Side-chain swaps in a minibinder against a Sphingomonas BLUF protein

The target is a BLUF domain-containing protein from an unclassified Sphingomonas.

Target sequence: MPIHLIVYASRSLIPPAYAALEISDIVTKSVERNGRLGISGALLYTEDQRFAQALEGDVGSVNDVMASIRRDARHTQIVMLYDGPMQGRYFPDWSLAYQGNAPAIDQAIRSAEYEVALPSTRALSELLGMMVRLVRQP

Starting minibinder: MKRRRRKLAKNEYRFTSDSGIDIYAERVDSKNNGKPNAVILLARQPPNASEEVQELYLEMIQEAFRTMRRLKQ

A model of the two together, with the target as the first chain:
């Protein structure tokens, strides 16, 4: 089965005081759906009010979930960083939802957004690599 | 009236340090026996943390994730 990957970044509209509750709500509601649909990935939420998310799975399922994400009022200014086929999964066994304030993660998201207007994919690869490293241990 | 401390459930993890790192993790399993299961990380370090504290912060995020993966339900 071919794997489709979407990676996007966006700006959070969630008031910071409610962020932990809202992230928990997002994950709790999506675990059943994504498990049923075979969707895996990582969700990053940062102190500077940014989301970045990787979603992988069957192309129909990933597109349906992305449509829901586009309608979600808790964020805006969605930038598609990648939308296309992949040879395999980055997150085959586990998904991650991260809420935190690591500056390296903030910078990786900003760099990937900036690079979307350029011919380079180096920043996207670094962002994906950071997401994978958070879930994998050597 | 005294506030009660909440005890961690078996699917939860908490790490705190004197330097101000605070990491909470929760494992959420799919009810359909499907994959992938999920780990939620809520992780903070003090603003303007030293490089040493920032390195520990990232290491402990990874440790929290590993701990959650190894749980049995």
């Amino acid at each position: 089965m071919p794997i489709h990957l979407i990676v996007y970044a966006s700006r959070s509209l969630i008031p910071p005081a409610y962020a932990a509750l809202e992230i928990s709500d997002i994950v709790t509601k999506s675990v059943e759906r994504n498990g049923r649909l075979g969707i895996s990935g990582a969700l990053l939420y940062t102190e500077d009010q940014r989301f970045a998310q990787a979603l992988e799975g069957d192309v129909g399922s990933v597109n349906d979930v992305m449509a829901s994400i586009r309608r979600d009022a808790r964020h805006t200014q969605i930038v598609m960083l990648y939308d296309g086929p992949m040879q395999g999964r980055y997150f085959p066994d586990w998904s991650l939802a991260y809420q935190g304030n690591a500056p390296a993660i903030d910078q990786a998201i900003r760099s990937a957004e900036y690079e979307v207007a350029l011919p380079s994919t180096r920043a996207l690869s670094e962002l994906l690599g950071m997401m994978v490293r958070l879930v994998r241990q050597p | 009236m005294k506030r009660r401390r909440r005890k961690l459930a078996k699917n939860e993890y908490r790490f705190t340090s004197d330097s101000g790192i605070d990491i909470y993790a929760e494992r959420v399993d799919s009810k359909n026996n499907g994959k992938p299961n999920a780990v939620i990380l809520l992780a903070r370090q003090p603003p303007n943390a030293s490089e040493e504290v920032q390195e520990l912060y990232l290491e402990m995020i990874q440790e929290a994730f590993r701990t959650m993966r190894r749980l049995k339900q």

All structures and outcomes here are computed predictions, not laboratory measurements.

Round 1 applies Y57P/R69S to the starting design, the first template. In the binder's helix, Y57 hydrogen-bonds to target Y98 and N101 and touches A102, while R69 rests on target W94 and bonds to the V135 backbone. The variant is far inferior by the score. It has no reliable pose, plausibly because proline disrupts the helix and both long side chains are lost, though the effects cannot be separated.

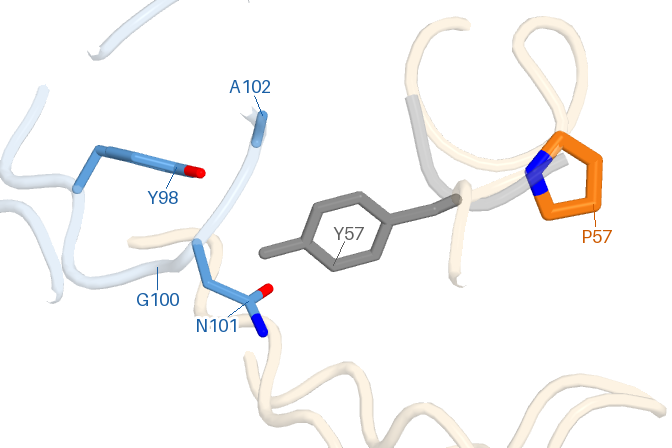
Y57P overlaid on the earlier pose, with the old side chain gray, the new one orange and target Y98, G100, N101 and A102 blue. Dashes in these pictures mark polar contacts in a single prediction; the discussion ignores those that don't recur across predictions.

Round 2 makes A38Y/L41I in the binder's fourth strand. A38 only grazes target V27, V31, W94 and S95; L41 touches target L96 and pairs through its backbone with A97 and Q99. By the score this design is far superior, and it becomes the template. Binder Y38 lies against target V31, S95 and L96 and hydrogen-bonds to N34. Binder I41 keeps the leucine's contacts, and L42 leaves target A20. The ring may fill an underused space, although this round alone cannot assign the credit.

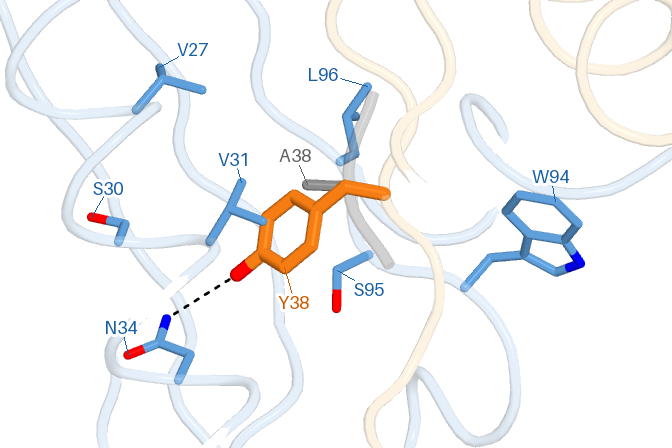
A38Y among target V27, S30, V31, N34, W94, S95 and L96.

Round 3 tests V39R/F65I. Binder V39 touches target W94 and pairs with the S95 and A97 backbone, and binder F65 meets target W94, L96 and V135. The result is far inferior by the score. No dependable complex is predicted. Adding a charge to this nonpolar cluster, removing a ring from it, or both could be responsible.

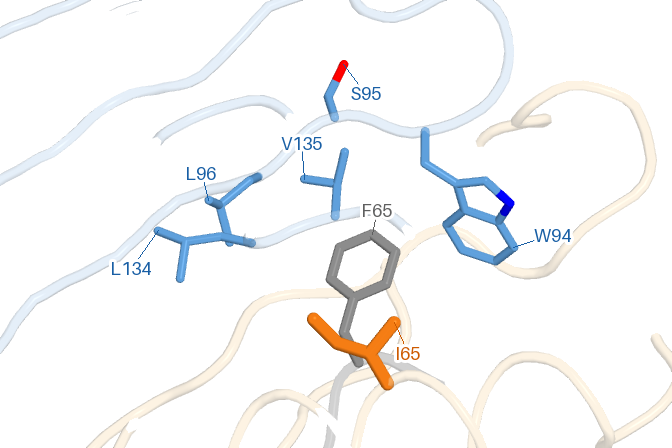
F65I overlaid on the earlier pose, near target W94, L96, L134 and V135.

In round 4, L8E changes a residue of the binder's first strand that has no steady target contact. The swap is inferior by the score. Glutamate makes no steady contact either, so the interface does not explain the loss.

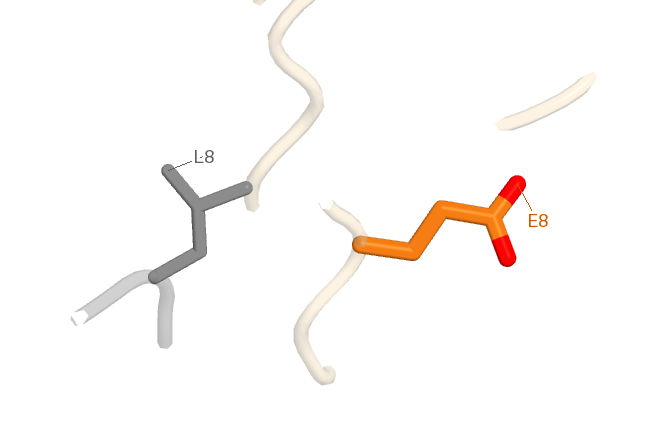
L8E with the old binder overlaid on the new pose and no target residue close enough to draw.

Round 5 introduces R44K/Y57D. Binder R44 forms a salt bridge with target E47, and binder Y57 engages target Y98, N101 and A102. This pair proves far inferior by the score, and the binder cannot be placed with confidence. Lysine keeps the charge whereas aspartate lacks tyrosine's ring and reach, making position 57 the likelier cause, though neither swap is isolated.

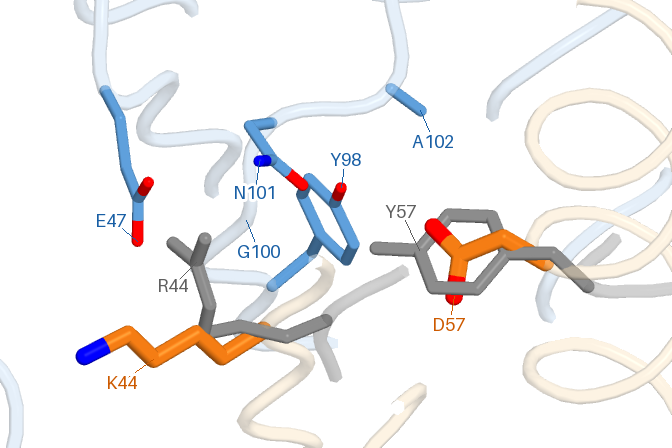
R44K/Y57D with target E47, Y98, G100, N101 and A102.

Round 6 tries V39I, at the binder valine that touches target W94 and pairs with S95 and A97. By the score, it is inferior. Isoleucine preserves these contacts, but binder F65 loses target L96, suggesting that even one extra carbon disturbs the neighbouring packing.

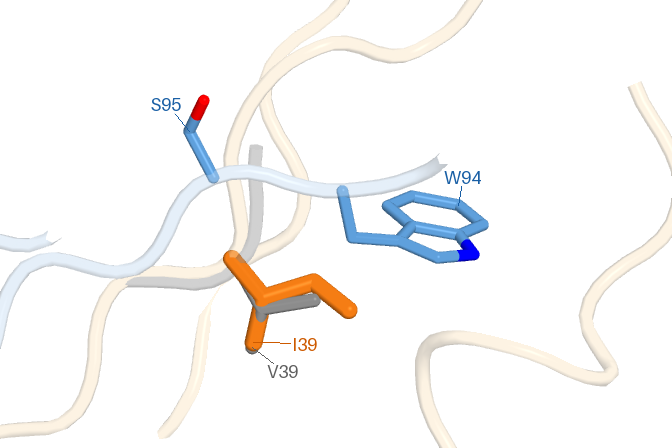
V39I beside target W94 and S95.

Round 7 makes Y38L, replacing the binder ring that contacts target V31, S95 and L96 and bonds to N34. Leucine is inferior by the score. It retains the packing but cannot make the hydrogen bond, which probably contributes to tyrosine's advantage. Elsewhere, binder P36 and N37 gain contacts with target D93, while binder V28, Q62 and R66 lose contacts with target V31, R133 and Q137, respectively.

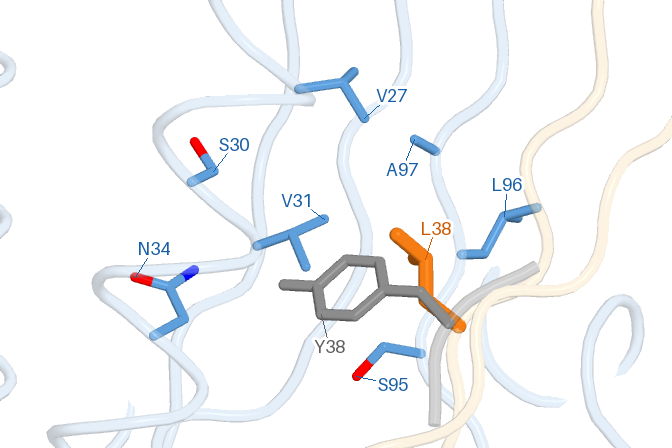
Y38L among target V27, S30, V31, N34, S95, L96 and A97.

Round 8 alters two binder loops with K35V/Q45M. K35 touches target G35, and the Q45 backbone bonds to target N101. The design is far inferior by the score and yields no trustworthy pose. Nonpolar side chains may suit these loops poorly, but the contacts do not single out either swap.

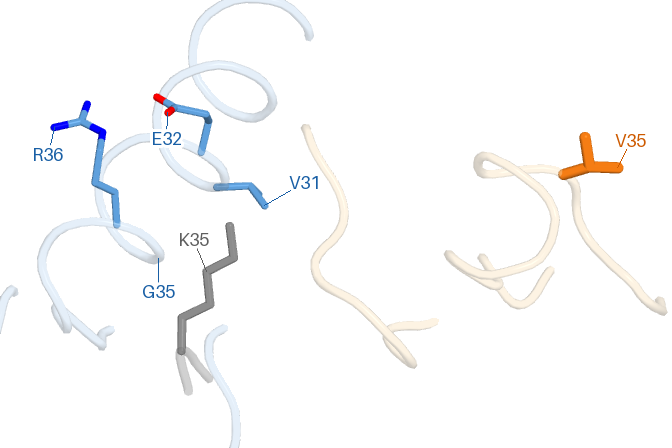
K35V overlaid on the earlier pose, near target V31, E32, G35 and R36.

The swap in round 9 is I41R. Binder I41 sits against target L96 and pairs with the A97 and Q99 backbone. By the score, arginine is far inferior. The prediction settles on no clear arrangement, probably because a long charged side chain is hard to accommodate in the nonpolar packing beside the paired strands.

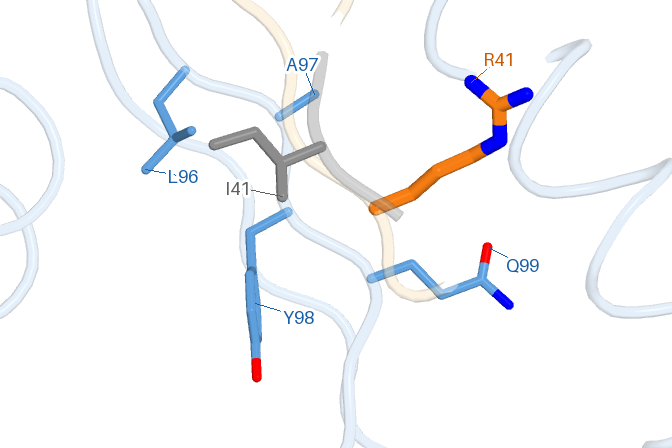
I41R overlaid on the earlier pose, beside target L96, A97, Y98 and Q99.

Round 10 applies V39L where the binder meets target W94, S95 and A97. The variant is far inferior by the score. Leucine keeps those contacts and reaches target V135, and binder I41, A43 and F65 also gain contacts, but binder Q62 and R66 lose theirs with target R133 and Q137. As with isoleucine, extra bulk may shift the helix, and leucine is also less suited to a strand. More contacts need not mean a better design.

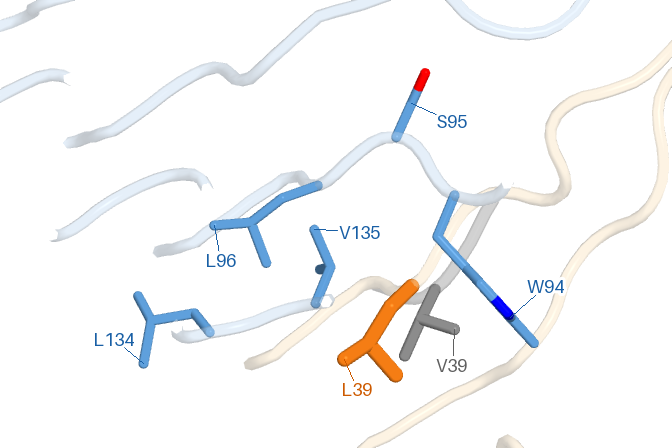
V39L with target W94, S95, L96, L134 and V135.

Round 11 combines N37D/R69K. Both original binder residues touch target W94, and N37 also pairs with the target S95 backbone. The combination is far inferior by the score. The pose shifts, leaving D37 only brushing target N101 and K69 without a steady partner, and the bonds to target N34 and E47 disappear. The new negative charge or the shorter basic side chain might each contribute.

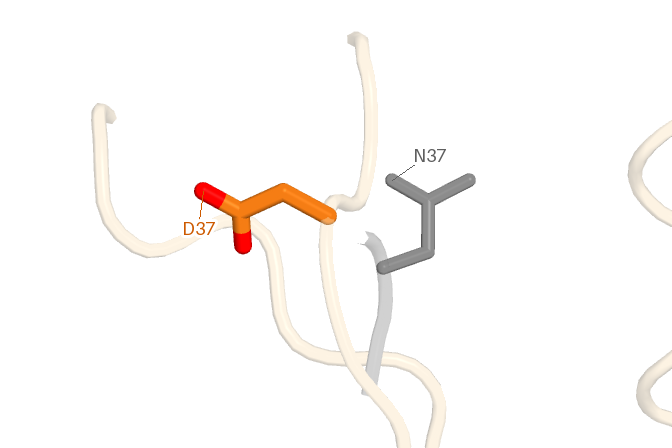
N37D with the old binder overlaid on the new pose and no target residue within drawing range.

Round 12 tests R69Q, at the helix arginine resting on target W94. By the score the swap is inferior. Glutamine still touches target W94 and adds a bond to the V135 backbone, but binder Y57 and Q62 lose hydrogen bonds to target Y98 and R133. Arginine's length or charge may seat the helix better, although the mixed gains and losses leave this uncertain.

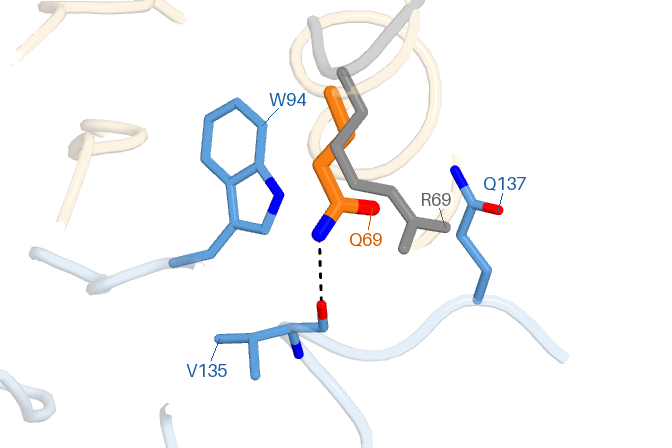
R69Q near target W94, V135 and Q137.

In round 13, V28L changes a residue of the binder's third strand that touches target V31. This design is inferior by the score. Leucine touches the same residue and no other contact changes, so the contacts offer no explanation.

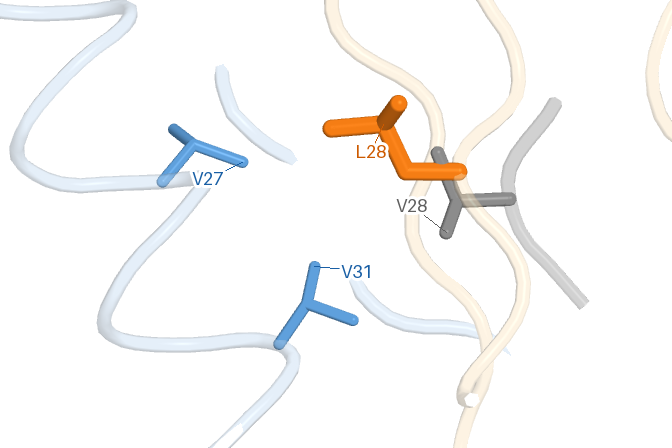
V28L beside target V27 and V31.

Round 14 makes N37D alone, at the binder asparagine that touches target W94 and pairs with S95. It is far inferior by the score, with no reliable placement of the binder. Aspartate is therefore harmful without any change at position 69, perhaps through repulsion from nearby target D93.

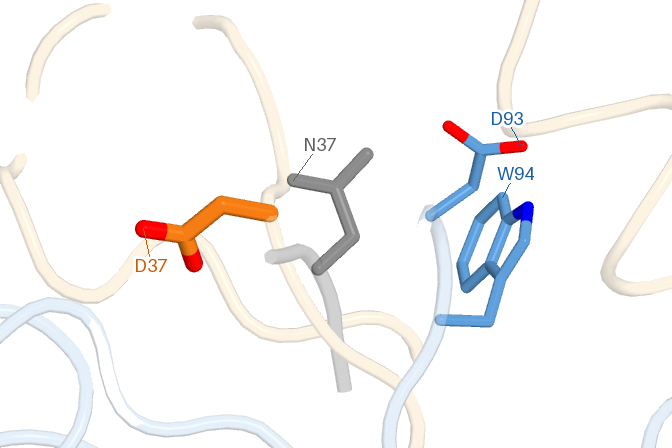
N37D overlaid on the earlier pose, beside target D93 and W94.

Round 15 makes N37H at the same site, next to target W94 and S95. Histidine is superior by the score and joins A38Y/L41I in the template. It keeps both contacts and adds a backbone bond to target D93. Binder K35 forms a salt bridge with that aspartate, and binder V28 and K31 reach target V27 and E32, while binder Y57 loses a bond to target N101. A largely neutral ring may settle this end of the strand without repelling D93. The added backbone bond is unlikely to be the whole reason, since it also appears with Y38L and R69Q.

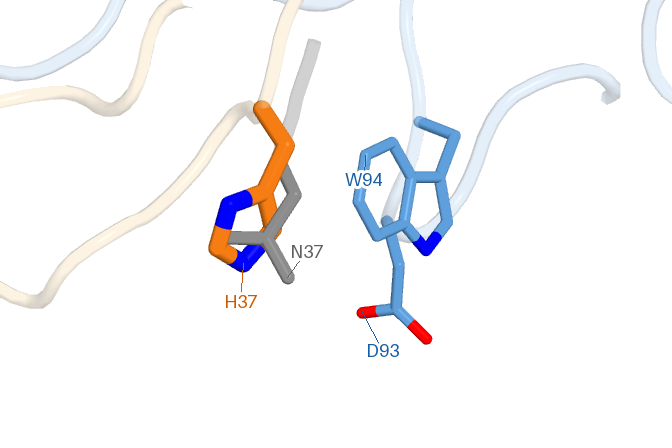
N37H beside target D93 and W94.

Round 16 introduces R66N in the binder's helix, where arginine lies against target Q137 and hydrogen-bonds to it. By the score the variant is far inferior. No convincing complex emerges, possibly because asparagine is too short to hold the target's C-terminal tail and is less favorable in a helix.

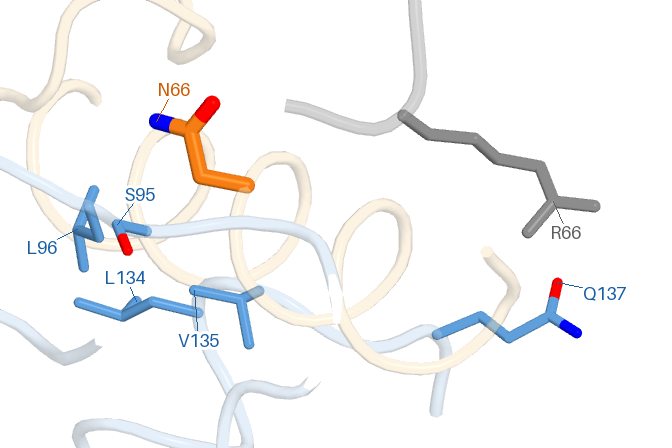
R66N overlaid on the earlier pose, with target S95, L96, L134, V135 and Q137.

Round 17 tries I41L. Binder I41 now touches target L96 and Y98 while pairing with A97 and Q99. The two designs are about level by the score, and the template keeps isoleucine. Leucine preserves the pairing and the L96 contact, though the Y98 contact and some contacts with the target's helix lapse. Either side chain appears adequate, which points to A38Y as the main source of the gain in round 2.

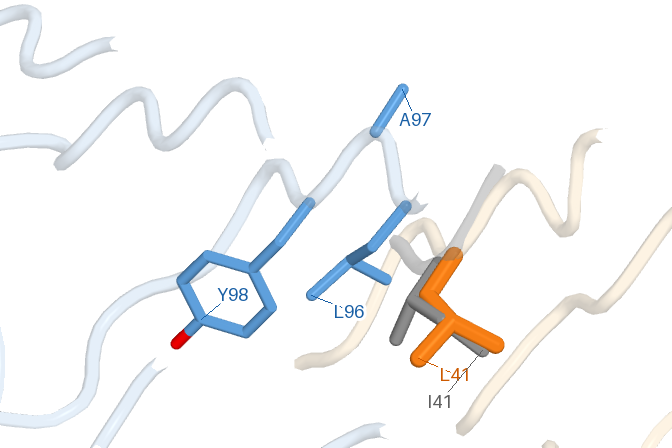
I41L beside target L96, A97 and Y98.

Round 18 applies G34L/R66N. Binder G34 lies in a loop with no steady target contact, and R66 engages target Q137. The pair is far inferior by the score and lacks a dependable pose. R66N alone does the same, so little can be inferred about the leucine.

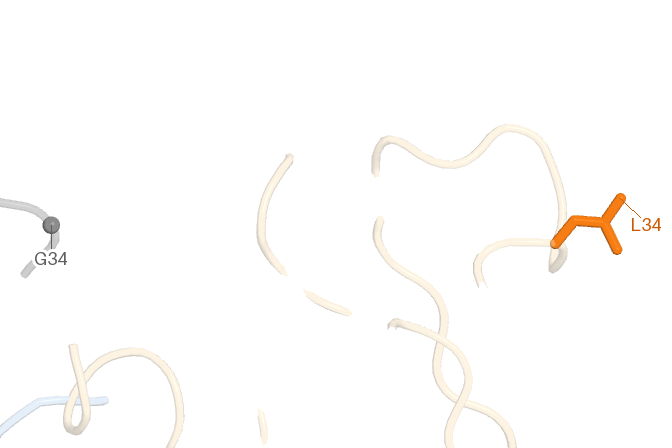
G34L overlaid on the earlier pose, with no target residue close enough to draw.

Round 19 tests G34L by itself, replacing the loop glycine that has no regular partner on the target. By the score it is superior, and it is carried forward. Leucine lies against target G35 and R36. Binder S30 gains target V31 and binder P36 gains target D93 and W94, while binder Q54 loses target P103. The side chain probably anchors the loop against the end of the target's helix, a benefit hidden when R66N accompanies it.

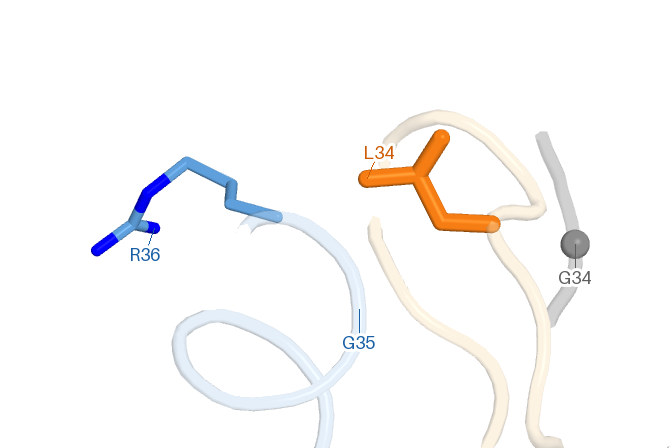
G34L against target G35 and R36.

The best design overall carries G34L/N37H/A38Y/L41I. It is far superior to the starting design by the score, and its interface is predicted with confidence.

Final sequence: MKRRRRKLAKNEYRFTSDSGIDIYAERVDSKNNLKPHYVIILARQPPNASEEVQELYLEMIQEAFRTMRRLKQ

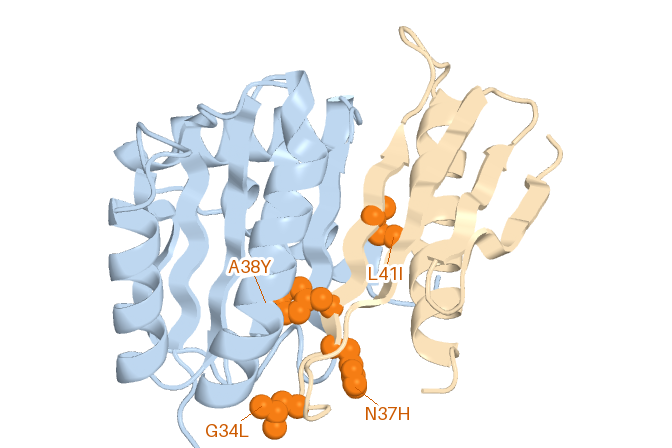
The final complex, with the target pale blue, the binder pale orange and the side chains changed by G34L/N37H/A38Y/L41I as orange spheres.

The predictions favor a binder whose strand, from position 37 to 43, pairs with the target backbone at D93, S95, A97 and Q99. Along it, they prefer histidine at 37 against target W94, and tyrosine at 38, which both packs against the target's helix and hydrogen-bonds to N34. Position 39 is best as a compact valine, while 41 accepts isoleucine or leucine against target L96. In the preceding loop, leucine at binder 34 extends the interface to target G35 and R36. The binder's helix supplies the other side of the modelled interface, where arginine is preferred at 66 for target Q137 and at 69 for target W94. The aromatic binder residues Y57 and F65 also seem worth keeping, although they are changed only in paired swaps.

The predictions disfavor aspartate at binder position 37, larger side chains at 39, arginine at 41, asparagine at 66 and, less strongly, leucine at 38 and glutamine at 69. They also favor leaving binder L8 and V28 as they are, for reasons the contacts do not reveal.